Side-chain choices in a minibinder against a PTS EIIA type-1 domain-containing protein

The target, from a Lactobacillaceae PTS EIIA type-1 domain-containing protein: MTVIKKRVQIELPANSIYHVITNDRQMKIIIKCDDSSIYAPVAGRVIGYSKQNRTIDIITENSEVSLRMQLPAGVTEQITFYINLGERVTRGLKLADLKALSGDLSITTVNLDEHYHYEICKR

The starting design, a 78-residue minibinder: MSKSEELYELAKKLVKTMSVKELIKELEKLKADKDRYGIVAFEDKENGILWYTAQIEGALIVVIINLKKDKAERIKKQ

Predicted structure:
């Protein structure tokens, strides 16, 4: 039985195509998009990012949910980040630019509690 | 055991066994050794939330402390 206590809205680009993979502990969203700019899918704070691993991690304040964005494949020098650790972000804020886009963007959520529900929307 | 698992298990032990004041002191000691775990801290003063984060070998470990409630609320590994 699923008990839904809180909702987390995840915003994807209007022109994206996506599909969702769910397992026992995580939801993963695979996103195809023709834009080389990366935008915040949730409001929250940047708690990590890595050019080496091509990741951005955001925690939502009100939902205590962590999202890891795995950026499309490429070389590390092709990522320009516009964010700082601890920075508050709003949905749609530009986080990074990719010089050459290859592959999909993915978003993985990790619940701090097991009671969150995720809603995916487009702009 | 991986370095990220070491820190995660250590952080769990510290949160379980220490008061917030002691926990912060210990996390600051770990943070001072920048070459070991690369711990970074930041604070939301308006809401009284303190985060200690480490990004190790692709994992992210976060300790979340609510200073207004005097509670260490979460340890997270991703």

The site lay mostly on the target's strands, where hydrophobic Ile47, Ile59 and Val110 mixed with polar Ser66 and charged Arg45, Asp57, Arg68 and Arg88. Loops added Asn53, Glu61, Ser63 and Leu85. All structures and binding outcomes here were computed, and none was measured. Each step mutated the baseline, meaning the best binder so far.

Step 1 introduced Asp44→Glu, Trp51→Glu and Arg74→Lys, and predicted binding deteriorated relative to the starting design. The mutations lay on the binder's first, second and fourth strands. Neither design could be placed reliably on the target, so contacts could not explain the decline.

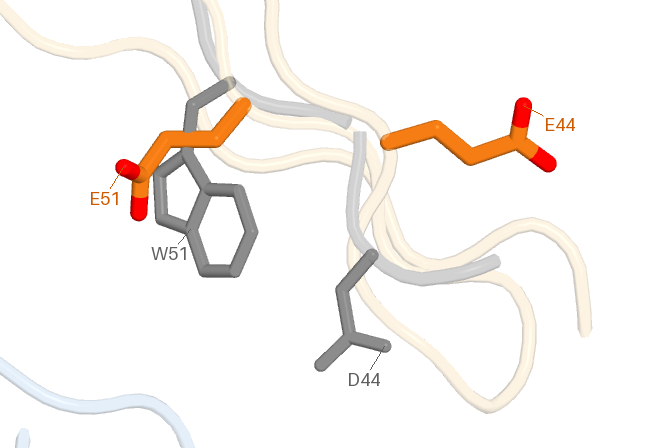
Trp51→Glu and Asp44→Glu, with old side chains gray and new ones orange; target residues, blue in other close-ups, were too distant to draw. In every panel, a dashed line is a polar contact in that particular model; the text counts only contacts that most of the models share.

In step 2, the Gln55→Lys and Leu60→Thr variant was a worse predicted binder than the baseline. It added a positive charge to strand 2 and shortened a hydrophobic side chain on strand 3, but its position on the target remained uncertain.

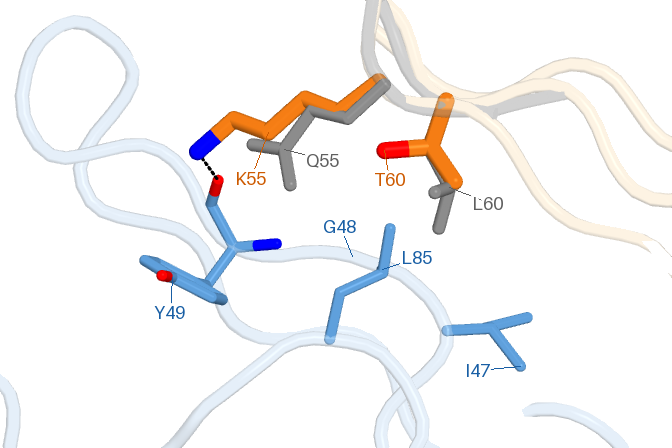
Gln55→Lys and Leu60→Thr, with target Ile47, Gly48, Tyr49 and Leu85.

Step 3 combined Val40→Asn, Phe42→Glu and Trp51→Tyr, giving a variant expected to bind less tightly than the baseline. All three made the first two strands more polar, though no dependable complex emerged to show why that mattered.

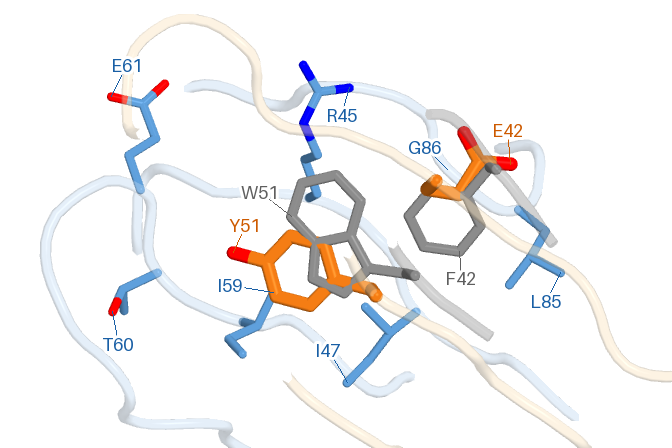
Trp51→Tyr and Phe42→Glu, with target Arg45, Ile47, Ile59 and Leu85.

Step 4, with Gln55→Asn, Glu73→Lys and Lys77→Leu, was predicted to come out far ahead and became the baseline. The binder now had a well-defined placement. On strand 4, its Leu77 rested against target Asp57, Ser66, Arg68 and Val110, while its Lys73 hydrogen-bonded to the backbone of target Ser63 and lay against target Leu112. Binder Asn55 only grazed target Tyr49, Asn53 and Arg68. Leucine plausibly suited the valine and the arginine's hydrocarbon stem, where lysine would have brought like charges together, but no mutation could be credited alone.

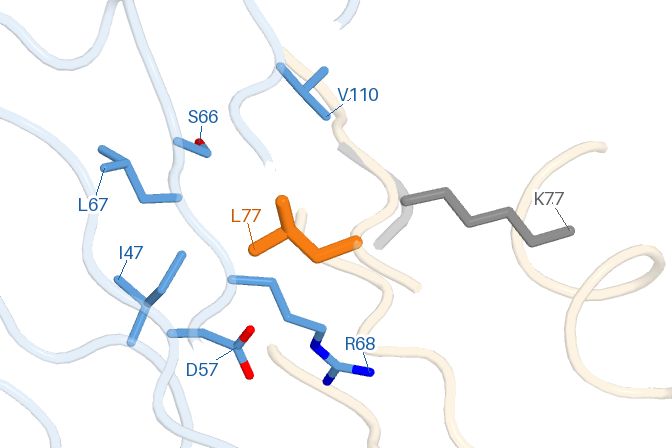
Lys77→Leu, with target Asp57, Ser66, Arg68 and Val110.

Step 5 introduced Leu60→Trp, Ile75→Lys and Gln78→Tyr, and modelled binding deteriorated sharply. In the baseline, binder Leu60 sat against target Ile47, Gly48 and Asp57, binder Ile75 met target Leu112, and the terminal Gln78 brushed target Arg68. The variant had no reliable placement, perhaps because tryptophan crowded the interface or lysine spoiled a hydrophobic contact.

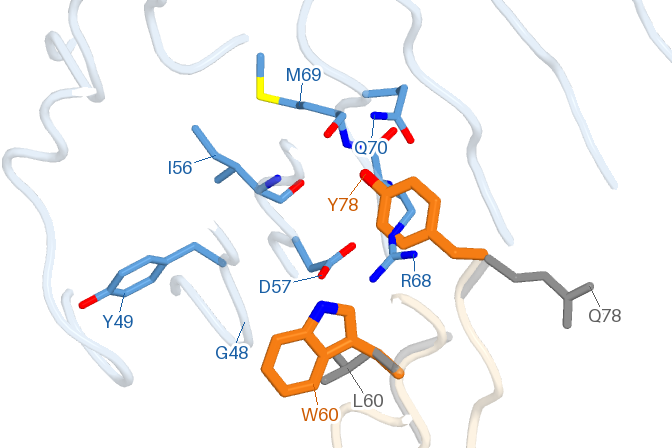
Leu60→Trp and Gln78→Tyr, with target Gly48, Asp57 and Arg68.

In step 6, the Phe42→Pro, Gly58→Asp and Leu60→Trp variant was a far worse predicted binder, with no convincing complex. Binder Phe42 had covered target Ile47, Leu85 and Gly86, and the backbone of the binder's loop residue Gly58 had hydrogen-bonded to target Arg68. Proline disrupts strands and glycine permits unusual turns, so either mutation could have hurt, as could the bulky tryptophan.

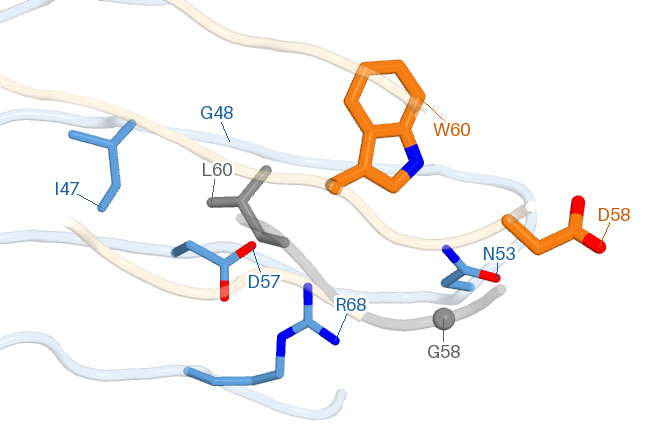
Leu60→Trp and Gly58→Asp, with target Ile47, Asp57 and Arg68.

Step 7 combined Thr53→Lys, Val62→Phe and Leu77→Trp, and the variant was expected to bind much less tightly. Binder Thr53 and Val62 had lightly touched target Ile47. Enlarging both, along with the closely surrounded Leu77, may have held the two faces apart, and the binding geometry became uncertain.

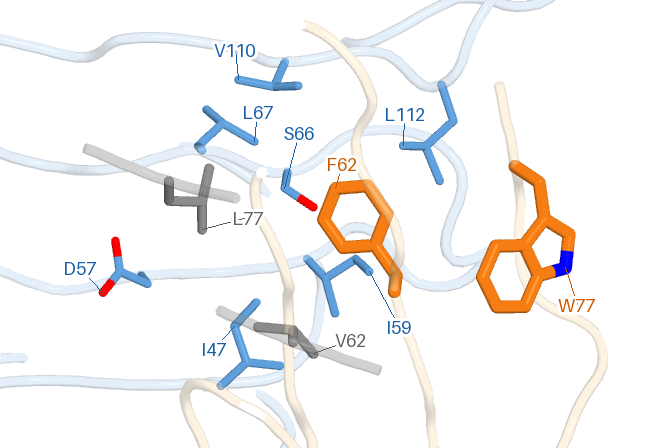
Leu77→Trp and Val62→Phe, with target Ile47, Ile59 and Val110.

Step 8, with Asp44→Trp and Trp51→Phe, was predicted to come out ahead, and both mutations were carried forward. Binder position 44 gave up salt bridges to target Arg45 and Arg88, its tryptophan lying against Arg45 and Glu61. At binder position 51, contact shifted from target Arg45 and Ile47 to Ile47 and Ile59. A smaller, wholly nonpolar ring may have suited those isoleucines, although the two effects were not separated.

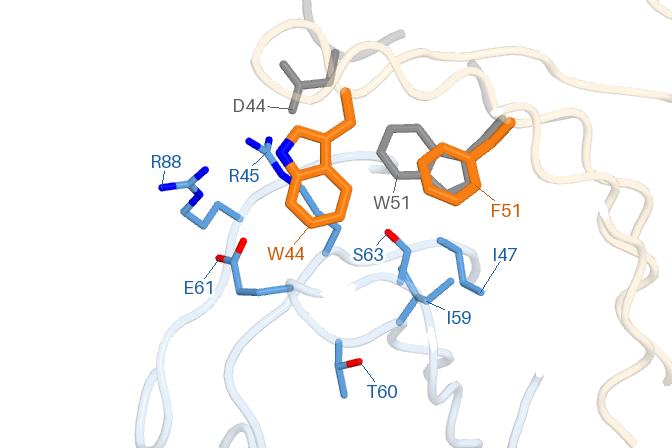
Asp44→Trp and Trp51→Phe, with target Arg45, Ile47, Ile59 and Glu61.

Step 9 introduced Glu46→His, Leu60→Phe and Leu77→Ile, and computed binding fell steeply, leaving no trustworthy placement. The binder's loop residue Glu46 had formed salt bridges with target Arg45 and Arg88, which a mostly neutral histidine would replace poorly. A ring at position 60 and altered branching at 77 may also have disturbed the fit.

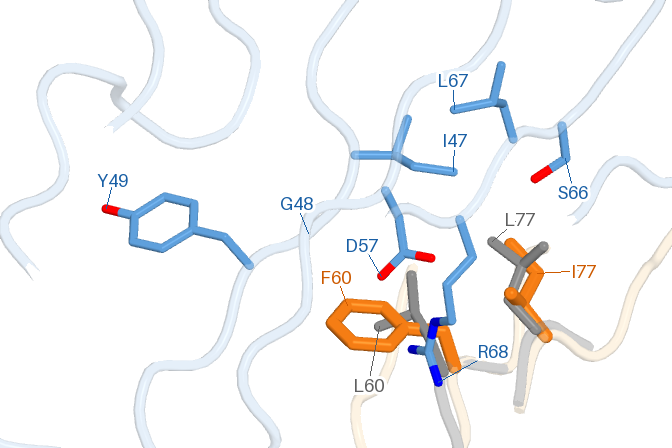
Leu77→Ile and Leu60→Phe, with target Ile47, Asp57 and Arg68.

In step 10, the Phe42→Leu, Leu77→Ile and Gln78→Met variant was a worse predicted binder than the baseline. Binder positions 42 and 78 kept their partners, but Ile77 retained only target Arg68, losing Asp57, Ser66 and Val110. Isoleucine matches leucine in size yet branches nearer the backbone, which suggested that shape mattered here as well as hydrophobicity.

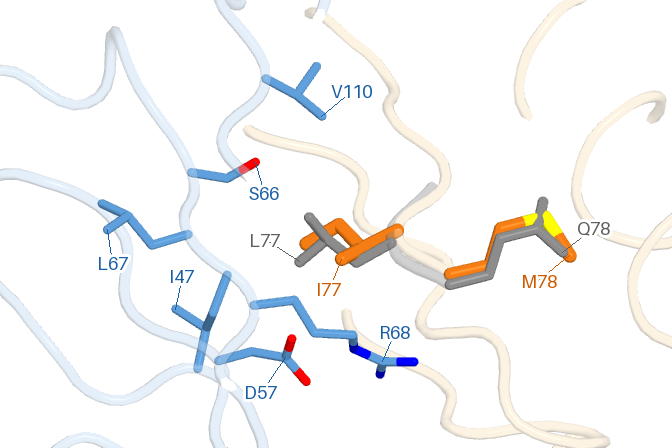
Leu77→Ile and Gln78→Met, with target Ser66, Arg68 and Val110.

Step 11 combined Asn55→Asp, Ala59→Leu and Leu77→Asp, giving a variant expected to bind far more weakly. In this baseline, binder Asn55 hydrogen-bonded to target Asn53, and binder Ala59 skimmed target Arg68. The variant could not be positioned with confidence. One possible cause was trading leucine's packing for a negative charge near target Asp57.

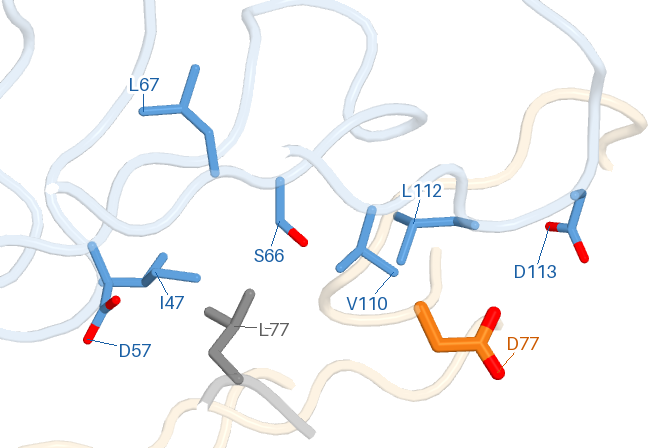
Leu77→Asp, with target Asp57, Ser66 and Val110.

Step 12, with Asn55→Phe, Gly58→Asn and Ala59→Asp, was predicted to fall far behind and yielded no clear binding geometry. Phenylalanine's side chain could not hydrogen-bond to target Asn53, and replacing glycine may have strained the binder loop that reached target Arg68.

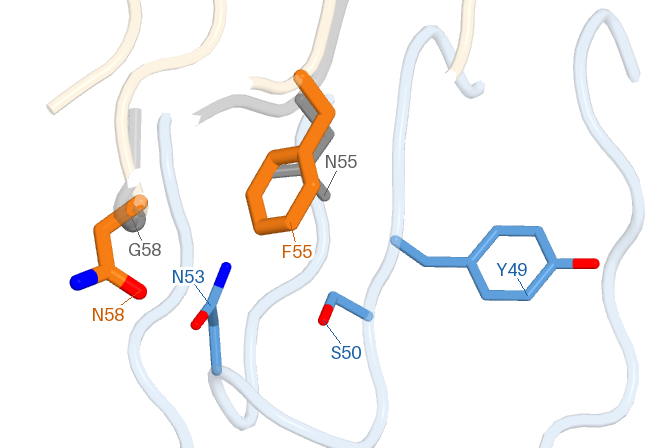
Asn55→Phe and Gly58→Asn, with target Tyr49, Ser50 and Asn53.

Step 13 introduced Phe42→Arg, Ile49→Thr and Gln78→Glu, and predicted binding deteriorated. Binder Arg42 kept target Leu85 but lost Ile47 and Gly86, suggesting that a flexible, charged side chain covered this patch less well than a ring. Binder position 49 lost a faint contact with target Ser63, while binder Glu78 still only brushed target Arg68, despite their opposite charges.

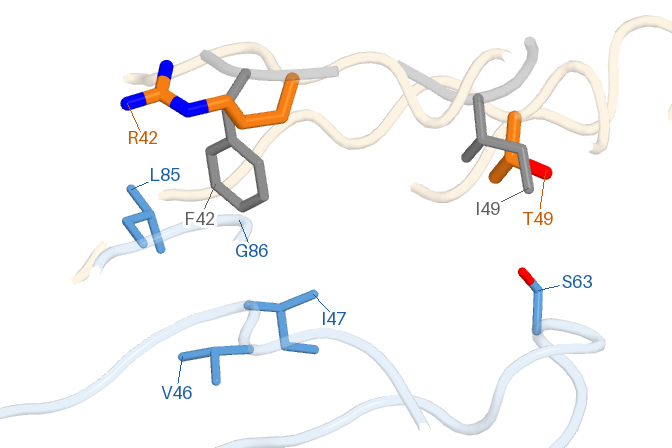
Phe42→Arg and Ile49→Thr, with target Ile47, Ser63, Leu85 and Gly86.

In step 14, the Lys73→His and Leu77→Phe variant was a much poorer modelled binder, and its placement was doubtful. Binder Lys73 had formed a salt bridge with target Asp113 in this baseline. Histidine would probably weaken that pairing, and a rigid ring may not have fitted where leucine had.

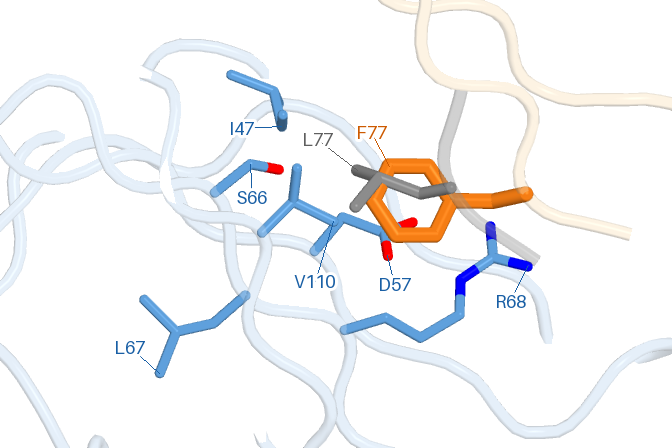
Leu77→Phe, with target Asp57, Ser66, Arg68 and Val110.

Step 15 combined Trp44→Asp and Leu60→Thr, and the variant was expected to bind about as tightly as the baseline, which stayed in place. Binder Asp44 regained its salt bridge to target Arg45, and binder Thr60 exchanged leucine's packing for a hydrogen bond to target Asp57. Binder Val40, Phe51 and Val62 also settled against target Leu85, Arg45 and Ile47, respectively. Gains and losses apparently balanced.

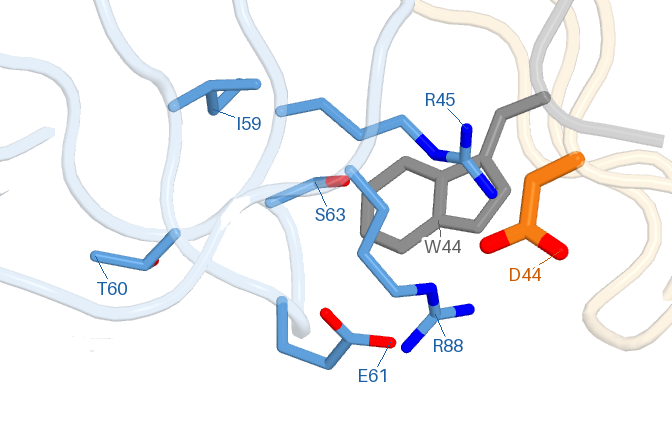
Trp44→Asp, with target Arg45, Glu61 and Arg88.

Step 16, with Ile49→Lys and Thr53→Lys, was predicted to come out far behind, without a reliable complex. These binder positions on strand 2 had only grazed target Ser63 and Ile47, respectively. Even so, long, positive side chains may have been costly beside a hydrophobic patch bordered by arginines.

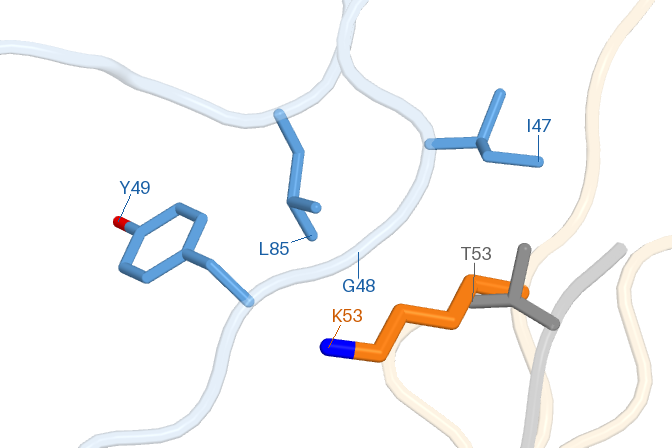
Thr53→Lys, with target Ile47, Gly48, Tyr49 and Leu85.

Step 17 introduced Ile49→Leu, Phe51→Met and Val62→Ile, and computed binding deteriorated greatly. All three stayed hydrophobic, yet the binder's placement became uncertain. Losing its ring against target Ile47 and Ile59 was a plausible cause, but the contacts did not explain so large a drop.

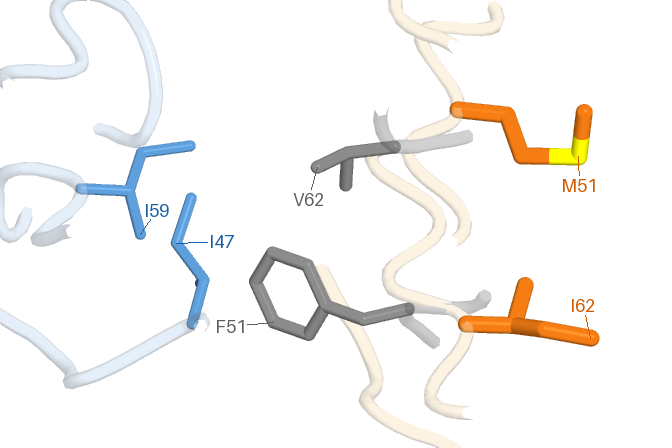
Phe51→Met and Val62→Ile, with target Ile47 and Ile59.

In step 18, the Trp44→Asp, Ile64→Val and Arg74→Leu variant was a better predicted binder and became the baseline. Binder Asp44 again paired with target Arg45, while binder Val40 and Phe51 gained contact with target Leu85 and Arg45, respectively. On strand 3, Val64 only skimmed target Ile59 and Ser63, where isoleucine had pressed against Ile59, and position 74 made no lasting target contact before or after. Since Trp44→Asp had also appeared in the level step 15, the source of the gain remained unclear.

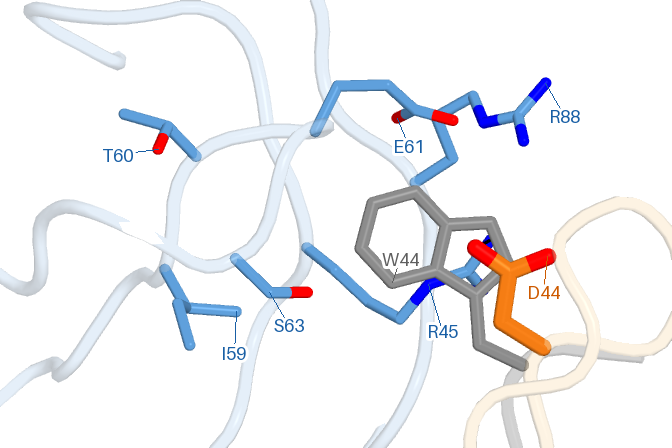
Trp44→Asp, with target Arg45, Ile59 and Arg88.

That variant was the best overall, predicted to bind far better than the start and with a confidently modelled interface. It carried Trp51→Phe, Gln55→Asn, Ile64→Val, Glu73→Lys, Arg74→Leu and Lys77→Leu.

Its sequence: MSKSEELYELAKKLVKTMSVKELIKELEKLKADKDRYGIVAFEDKENGILFYTANIEGALIVVVINLKKDKAKLIKLQ

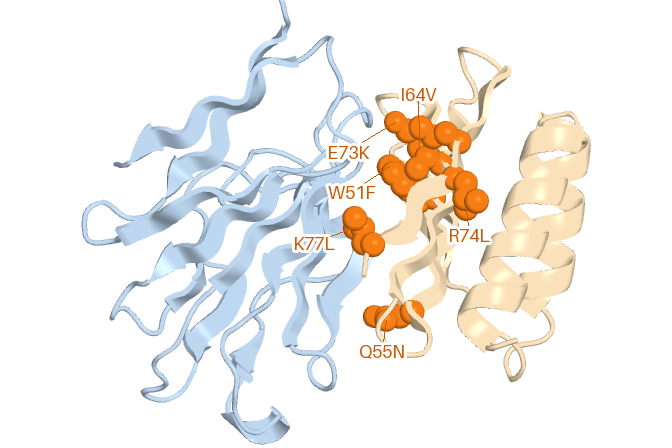
The final complex, with the target pale blue, the binder pale orange and side chains differing from the start as orange spheres.

The predictions favored a hydrophobic binder face centered on target Ile47, made of Phe42, Phe51 and Leu60, with Val40 against target Leu85. They also favored leucine at binder position 77, which finally lay against target Asp57, Ser66, Leu67, Arg68 and Val110. Polar contacts ringed this face: acidic binder Asp44 and Glu46 paired with target Arg45 and Arg88, binder Lys73 reached the backbone of target Ser63, and the backbones of binder Gly58 and Leu77 hydrogen-bonded to target Arg68.

Binder position 44 accepted either aspartate or tryptophan, and 60 tolerated threonine in one setting. The predictions disfavored variants with aromatic rings at 60 or 77, lysine at 53, or replacements for Phe42, Gly58 or Leu77. Because mutations always came in groups, these preferences remained inferences, firmest where several variants agreed.